# Mutations in a nanobody modelled against an Artemia gamma-glutamylcyclotransferase

The starting design is a 118-residue nanobody (VHH) that sits, largely through its CDR3 loop, against helices and loops of the putative gamma-glutamylcyclotransferase CG2811 isoform X1 from Artemia franciscana. Structures and effects on binding are all computed judgments of a modelled interface, not measurements.

Target sequence: MLVFVYGTLKRGEPNHCWLTDDKNGCAKFLMFGKTASKYPLVIGSEYNIPFLLKPYDEFAIGHNVIGEVYDVDEKMLSNLDVLEQHPTFYRREEISIATDDGNLLCWTYFLVDCRPELLKLPFLTEYSNEGSHGLRYVESMLIFIYATIFGLDVVERTLKEQMTNPS

Starting design: QVQLVESGGGLVQPGGSLRLSCVASGFNYIDYASNWFRQAPGKEREFVAGVLYNDGKTYYADSVKGRFTVSRDDAKNTVYLQMNSLKPEDTGVYYCKRLLGLALIELWGQGTQVTVSS

Predicted starting complex, target first:
Amino acid sequence: MLVFVYGTLKRGEPNHCWLTDDKNGCAKFLMFGKTASKYPLVIGSEYNIPFLLKPYDEFAIGHNVIGEVYDVDEKMLSNLDVLEQHPTFYRREEISIATDDGNLLCWTYFLVDCRPELLKLPFLTEYSNEGSHGLRYVESMLIFIYATIFGLDVVERTLKEQMTNPS
Amino acid sequence: QVQLVESGGGLVQPGGSLRLSCVASGFNYIDYASNWFRQAPGKEREFVAGVLYNDGKTYYADSVKGRFTVSRDDAKNTVYLQMNSLKPEDTGVYYCKRLLGLALIELWGQGTQVTVSS
Repeated sequence: MLVFVYGTLKRGEPNHCWLTDDKNGCAKFLMFGKTASKYPLVIGSEYNIPFLLKPYDEFAIGHNVIGEVYDVDEKMLSNLDVLEQHPTFYRREEISIATDDGNLLCWTYFLVDCRPELLKLPFLTEYSNEGSHGLRYVESMLIFIYATIFGLDVVERTLKEQMTNPS
Repeated sequence: QVQLVESGGGLVQPGGSLRLSCVASGFNYIDYASNWFRQAPGKEREFVAGVLYNDGKTYYADSVKGRFTVSRDDAKNTVYLQMNSLKPEDTGVYYCKRLLGLALIELWGQGTQVTVSS
């Protein structure tokens, strides 16, 4: 079964370990691809979550979103559905992904509640946690935990390192 | 559709123990983080304890280290806070907070009262 990932599950991104952990099932990286249709990809919520949107508004077009195609087994797909809270928070749909091997139908997770304020955010072609948007995944919760455990000066140093580290 | 139900609060004497529970009702889910917060009358809500799912690390406020233990029972969809050697300054409303999945969907319980007094 083919799954297209565009966010934190990509190689080198914060949650990739979910795809590589054998306890969750099997996932094999196949190739890079991009969505054949255009969709808005935004960084939303206080936790800086990449959301792929499918708005009704014809003026919110977005881009051909770059990501990764995986071949996953039934166990991995079932665990991804739980992880993404399909179909209530995200809903997966089969969409066409343009690749070097032609167009492939891949399961892709879209945010269910596409609120109008999300469409005012910058539209990305490709997500990176270290991207130019400067919005680190899980940053606000990690800062709180670090301040409680390690003190304020460690938090300030950590934030400074995140802001100055190369992508 | 996921709801958090806290229980186990009550009145206890200094030095006593309580075990708080936070049960998630509904369907299967994966916590990214599970946290306990508390709020004393006239004070701001403060972090008490938490656990990160990805590495299983636990974290505690300095004021509760060595006295409180956070744990999980995934089969029961429950997060616990074992509170030992309770002090009057531990009095407050204890809230369960969960961050679900990779989108870190924030859920809060309604809170359970803990009162430590003689």

Numbering runs sequentially along each chain, without an antibody scheme. In the binder's CDR3, Leu102 nestles among target Leu9, Asn15, Trp18 and Leu83, and its backbone hydrogen-bonds to target Tyr137. Binder Lys97, Leu99, Leu104 and Glu106 gather around target Tyr47, while binder Ala103 and Ile105 meet target Phe89. CDR1 reaches target Val82 and Tyr137, and CDR2 touches target Ile145 and Ile149.

Each variant is built on, and compared with, the parent sequence, meaning the best design so far. All mutated residues belong to the binder.

## Y29V/L102Y/I105P

Once Y29V/L102Y/I105P is made, the predicted interaction is undermined. The variant has no reliable pose, so explanations rest on the old contacts. Tyrosine may crowd the Leu102 site, and proline constrains the backbone where Ile105 lies against target Gln85 and Phe89. Tyr29 only grazes the target in the parent.

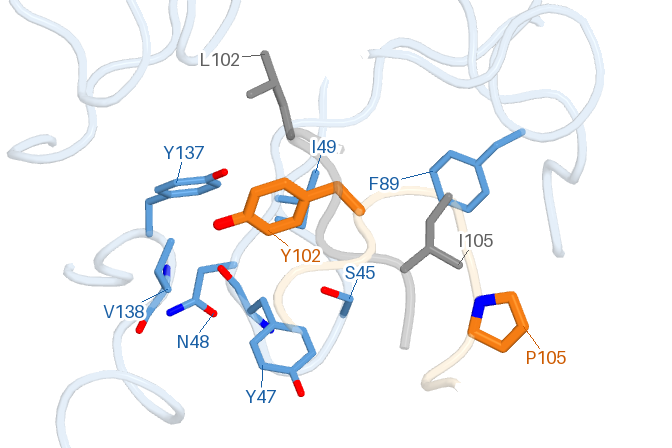
L102Y/I105P overlaid on the earlier pose, with old side chains gray, new ones orange, and target residues including Tyr47, Phe89 and Tyr137 blue. Each close-up shows one of several predicted models, with close polar atoms joined by dashes; some don't hold up in repeat predictions, and the text doesn't count them.

## A33I/I105L

The A33I/I105L variant's predicted binding underperforms the parent sequence. Ala33 has no stable target contact, whereas Ile105 rests on target Gln85 and Phe89. Leucine's different branching or the added bulk at position 33 could be responsible, but the pose is too uncertain to tell.

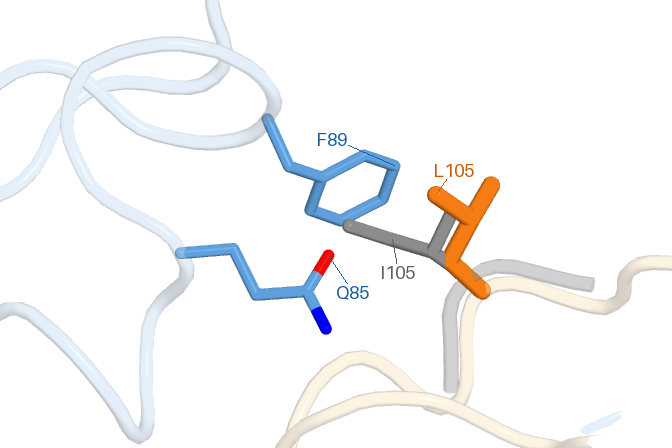
I105L with target Gln85 and Phe89.

## N28E/Y29H/E106P

N28E/Y29H/E106P is predicted to yield a looser binder, and its placement is unresolved. In the parent, Asn28 touches target Val82, and Glu106 both lies against and hydrogen-bonds to target Tyr47. Proline removes a negative charge near target Glu46, but also the side chain's capacity to hydrogen-bond. That cost cannot be separated from the CDR1 changes.

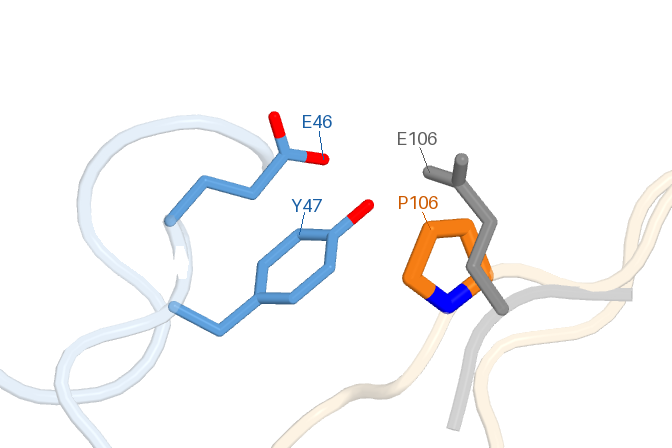
E106P overlaid on the earlier pose, with target Glu46 and Tyr47.

## Y53I/L102F

With Y53I/L102F in place, predicted binding falls. Tyr53 makes no lasting contact, while Leu102 fits between target Leu9, Asn15, Trp18 and Leu83. Phenylalanine is also hydrophobic, but its rigid ring may suit that space poorly. No dependable pose is available to check this.

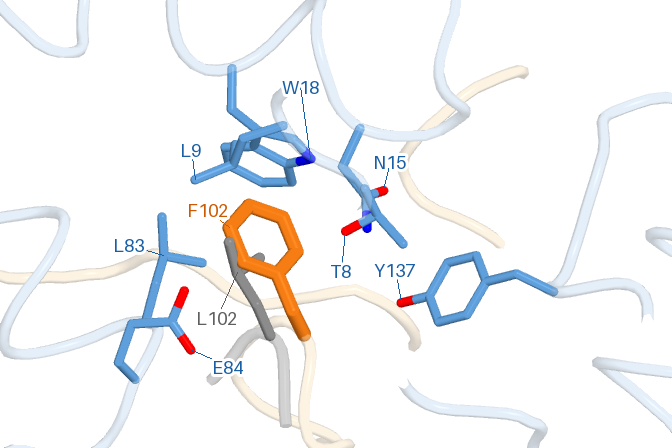
L102F with target Leu9, Asn15, Trp18 and Leu83.

## Y53W/L99I

Once Y53W/L99I is made, the modelled interaction weakens and the binder cannot be placed with confidence. Of the original residues, only Leu99 steadily engages the target, at Tyr47 and Met141. Isoleucine branches closer to the backbone and may reach those side chains less well.

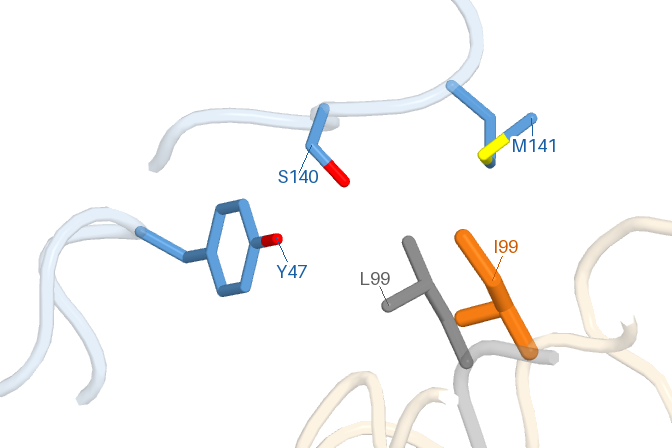
L99I with target Tyr47, Ser140 and Met141.

## L102M/A103W

The L102M/A103W variant's computed binding falls short of the parent sequence, with no trustworthy pose. Methionine puts a more flexible chain into the Leu102 site. Tryptophan needs much more room than Ala103, which already touches target Phe89 and Tyr90, so crowding is plausible.

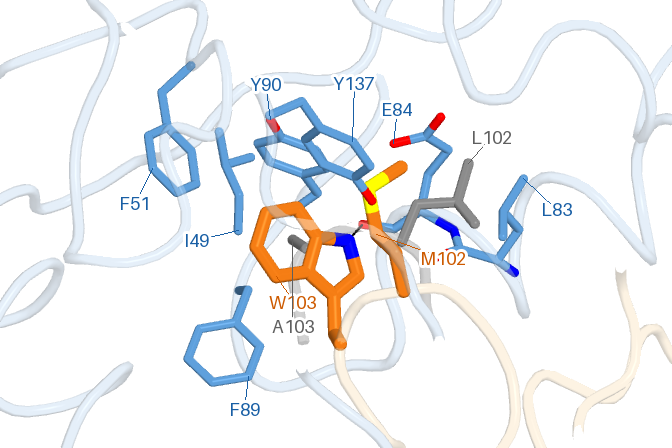
L102M/A103W with target Ile49, Leu83, Phe89 and Tyr90.

## F27D/L102N

F27D/L102N is expected to yield a weaker binder, and its new contacts are undetermined. Asparagine offers a polar amide where Leu102 meets the hydrophobic target residues Leu9, Trp18 and Leu83, probably a poor match. Phe27 has no consistent target contact, though replacing it with a charge could disturb CDR1.

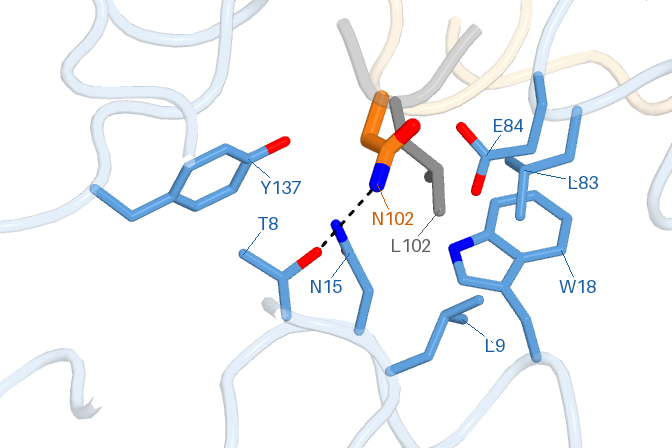
L102N with target Leu9, Asn15, Trp18 and Leu83.

## Y53N/G101L

With Y53N/G101L in place, modelled binding drops and no clear pose emerges. Little direct contact is at stake: Gly101 just brushes target Leu83, and Tyr53 has no regular partner. The loop may need glycine's small size or backbone freedom to seat neighbouring Leu102.

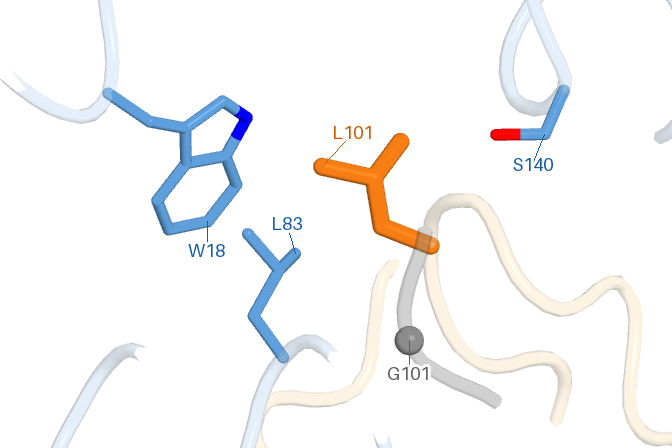
G101L with target Trp18, Leu83 and Ser140.

## I30S/Y32I/L104F

Once I30S/Y32I/L104F is made, the predicted interaction suffers and the pose becomes uncertain. In the parent, Ile30 covers target Trp18, Val82 and Leu83, while Tyr32 and Leu104 both meet target Tyr137 and Val138. Serine gives up hydrophobic surface, and the other mutations reshape existing packing, so any of them could contribute.

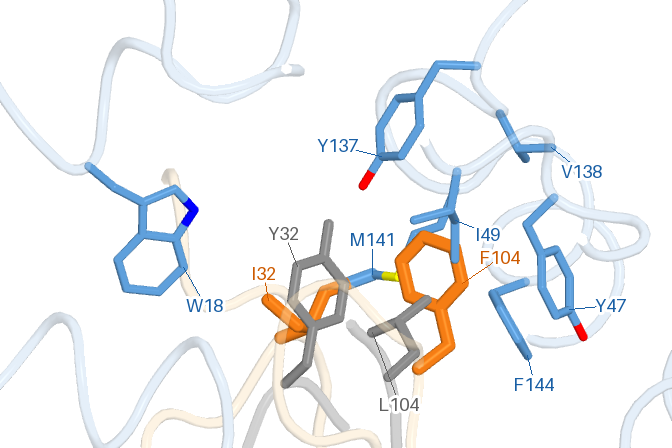
Y32I/L104F with target Tyr47, Ile49, Tyr137 and Val138.

## Y32R/G50F/L100I

The Y32R/G50F/L100I variant's predicted binding outperforms the parent sequence. Arg32 replaces tyrosine's packing with a hydrogen bond to target Tyr137. Positions 50 and 100, previously without stable contacts, join the interface: Phe50 lies on target Ile145 and Ile149, a hydrophobic helix surface well suited to a ring, and Ile100 meets target Gln85.

Binder Asn28 also gains a backbone hydrogen bond to target Gln85, while binder Ile30 leaves target Trp18. Broader coverage probably helps, although no mutation is isolated. All three are carried forward.

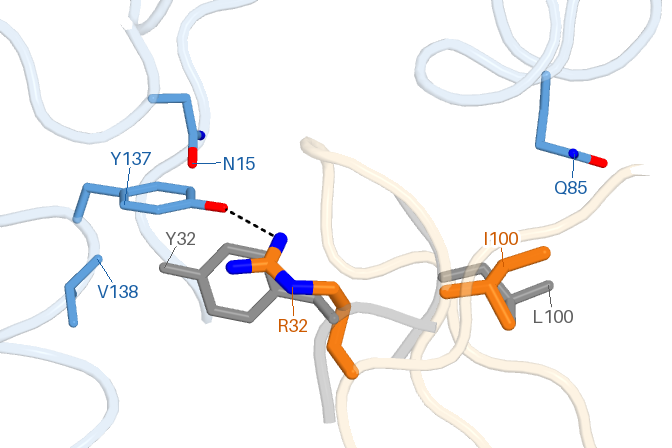
Y32R/L100I with target Asn15, Gln85, Tyr137 and Val138.

## I30M/A103W/L104Y

I30M/A103W/L104Y, applied to the new parent, is predicted to yield a far looser binder with no settled pose. In the parent, Ala103 is tucked against target Ile49, Phe89 and Tyr90, Leu104 meets target Tyr47 and Tyr137, and Ile30 touches target Leu83. Adjacent large rings may overfill the CDR3 site, consistent with the earlier A103W variant.

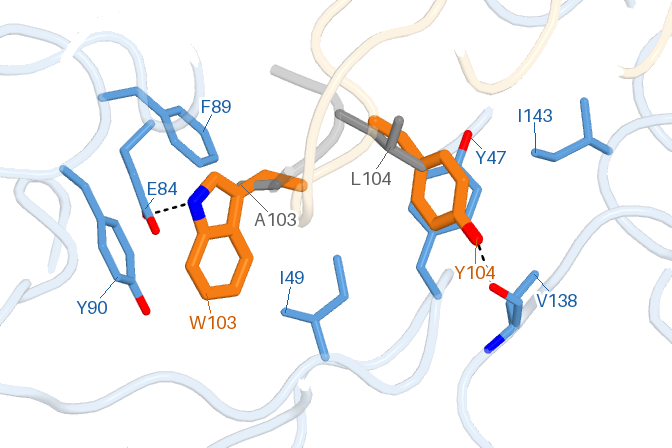
A103W/L104Y with target Tyr47, Ile49, Phe89 and Tyr90.

## G101V/A103F

With G101V/A103F in place, computed binding falls sharply and the binder's position is unreliable. Both small residues flanking Leu102 grow, one beside target Leu83 and the other against target Ile49, Phe89 and Tyr90. Every variant so far that enlarges either fares worse, suggesting little spare room around this turn.

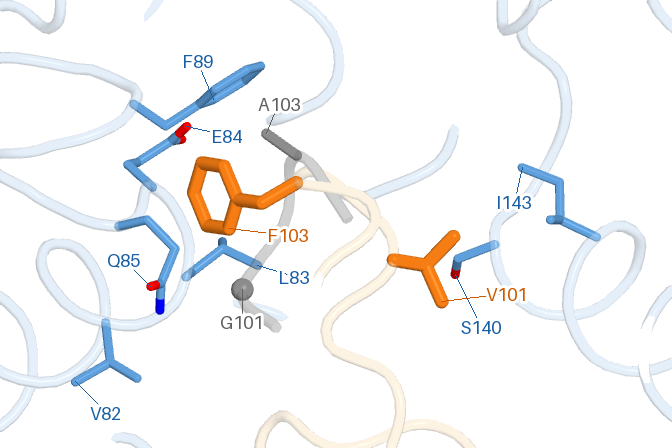
G101V/A103F with target Leu83, Glu84, Gln85 and Phe89.

## Y59M/L102V

Once Y59M/L102V is made, the predicted interaction is preserved at about the parent's level. Met59 contacts target Tyr146 instead of Ile149. The shorter Val102 loses target Leu9 and Trp18, but keeps its packing with target Asn15 and Leu83 and its backbone hydrogen bonds to target Leu83 and Tyr137.

Binder Ile30 regains target Trp18, perhaps compensating. A smaller branched hydrophobic residue thus seems tolerable at position 102 in this setting. Neither mutation is kept.

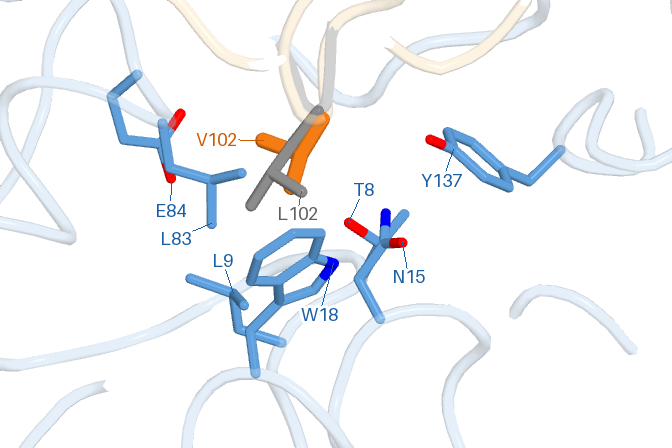
L102V with target Leu9, Asn15, Trp18, Leu83 and Tyr137.

## Y59D/L104W

The Y59D/L104W variant's modelled binding surpasses the parent sequence. Asp59 exchanges tyrosine's contact with target Ile149 for packing and a hydrogen bond with target Tyr146, whose hydroxyl suits a carboxylate. Trp104 retains leucine's contacts with target Tyr47 and Tyr137, extends to target Met141, and hydrogen-bonds to the backbone of target Val138. Its indole offers a broad face and an NH donor that leucine lacks.

The pose shifts, and binder Lys97 loses its hydrogen bond to target Tyr47, a cost the gains apparently outweigh. Both mutations are carried forward, their separate contributions unknown.

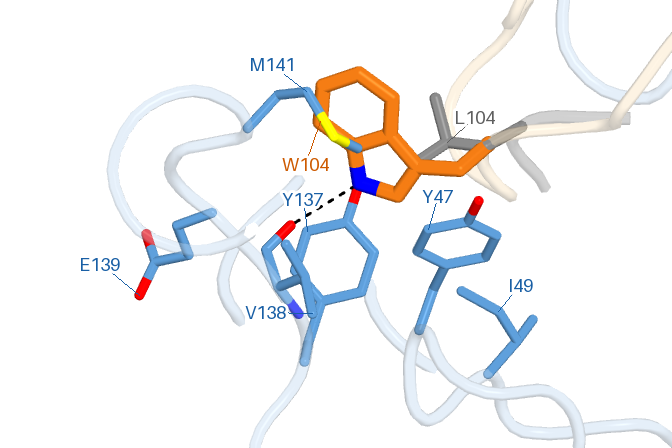
L104W with target Tyr47, Tyr137, Val138 and Met141.

## N35L/I100L/E106F

N35L/I100L/E106F is predicted to yield a much weaker binder that cannot be reliably positioned. Asn35 only skims target Ile145 in the parent. Ile100, which rests on target Gln85, reverts to leucine, and Phe106 cannot reproduce glutamate's side-chain hydrogen bonding near target Tyr47. Relieving the like-charge pairing with target Glu46 again brings no net gain in combination with other mutations.

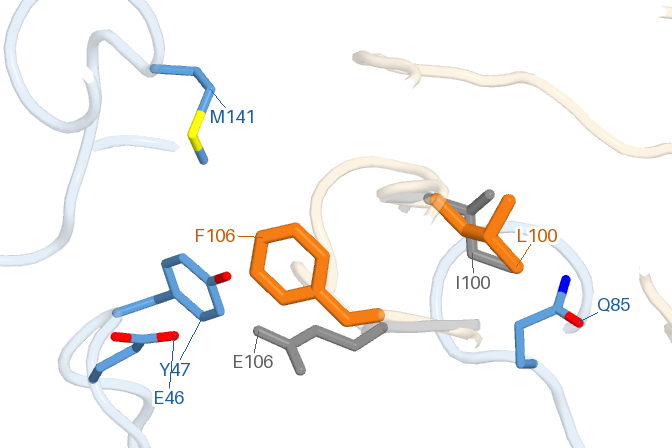
I100L/E106F overlaid on the earlier pose, with target Glu46, Tyr47, Gln85 and Met141.

## L99V/I105H

With L99V/I105H in place, predicted binding falls steeply. Val99 meets target Phe144 in place of leucine's partners, target Tyr47 and Met141. His105 keeps isoleucine's packing against target Gln85 and Phe89 and adds a hydrogen bond to the former.

The binder shifts, gaining contacts with target Met141, Ile145 and Ile149. However, binder Asn28 loses its bond to target Gln85, and binder Glu106 no longer lies against target Tyr47. The new contacts seem not to repay a looser hold around that tyrosine.

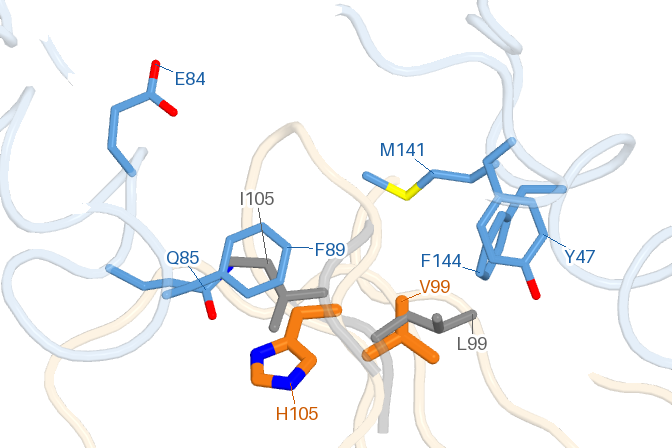
L99V/I105H with target Tyr47, Gln85, Phe89, Met141 and Phe144.

## S34A/Y53W

Once S34A/Y53W is made, the computed interaction is strengthened. Neither position has a persistent target contact before or after, so direct contacts do not explain the result. Binder Arg32 recovers its hydrogen bond to target Tyr137, which has lapsed in the parent, possibly through an indirect effect on loop shape. Both mutations are carried forward.

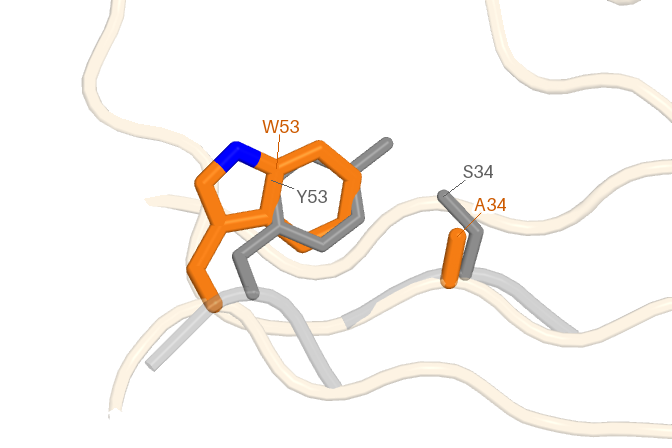
S34A/Y53W, with no target residue close enough to be drawn.

## Y29F/R32Q

The Y29F/R32Q variant's predicted binding underperforms the parent sequence by a wide margin. Phe29 grazes target Val82 and Gln85 just as tyrosine does. The shorter, neutral Gln32 loses arginine's hydrogen bond to target Tyr137 and only brushes target Trp18.

The pose moves: binder Phe47 and Leu52 part from target Phe150 and Leu142, respectively, and binder Trp104 loses its bond to target Val138. Arg32 may therefore help orient the whole binder, though an effect of Y29F is not excluded. The parent is retained.

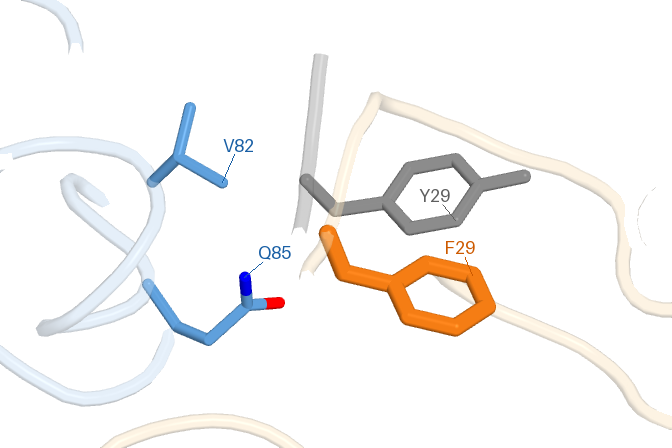
Y29F with target Val82 and Gln85.

## Y32R/S34A/G50F/Y53W/Y59D/L100I/L104W

The best design overall carries these mutations. It is predicted to bind far better than the starting design, with moderate confidence in the modelled interface.

Final design: QVQLVESGGGLVQPGGSLRLSCVASGFNYIDRAANWFRQAPGKEREFVAFVLWNDGKTDYADSVKGRFTVSRDDAKNTVYLQMNSLKPEDTGVYYCKRLIGLAWIELWGQGTQVTVSS

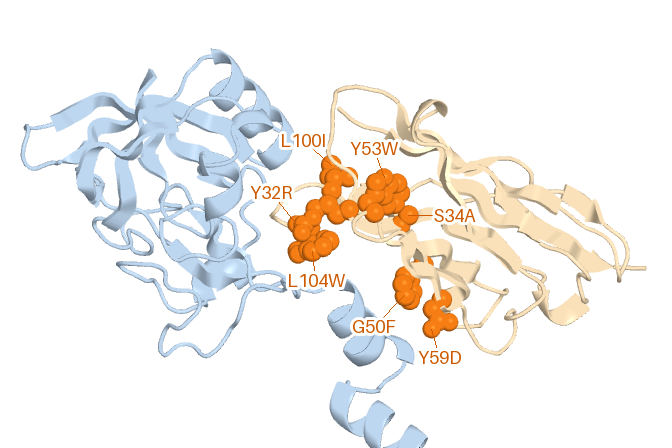
The whole final complex, with the target pale blue, the binder pale orange and side chains that differ from the start as orange spheres.

## What the target asks of a binder

The predictions favor a closely fitted, mostly hydrophobic CDR3. Binder position 102 suits a branched aliphatic side chain, with leucine reaching target Leu9, Asn15 and Leu83, flanked by small Gly101 and Ala103. Binder Leu99, Trp104 and Glu106 surround target Tyr47, with the tryptophan also bonding to the target backbone at Val138. Isoleucines at 100 and 105 cover target Gln85, and the latter also target Phe89.

Outside CDR3, they favor hydrophobic residues, binder Phe47, Phe50 and Leu52, along the target helix from Met141 to Phe150. Polar partners suit the target's tyrosines here: binder Arg32 for target Tyr137, and binder Asp59 for target Tyr146. Binder Ala34 and Trp53 are favored together despite lacking direct contacts.

Because mutations always come in groups, the cautions are inferences. The predictions disfavor bulk at 101 or 103, aromatic residues, methionine or asparagine at 102, and beta-branched residues at 99. They also disfavor replacing Ile105 or giving up the hydrogen bonds of Arg32 and Glu106, even where losing the glutamate would relieve a charge repulsion.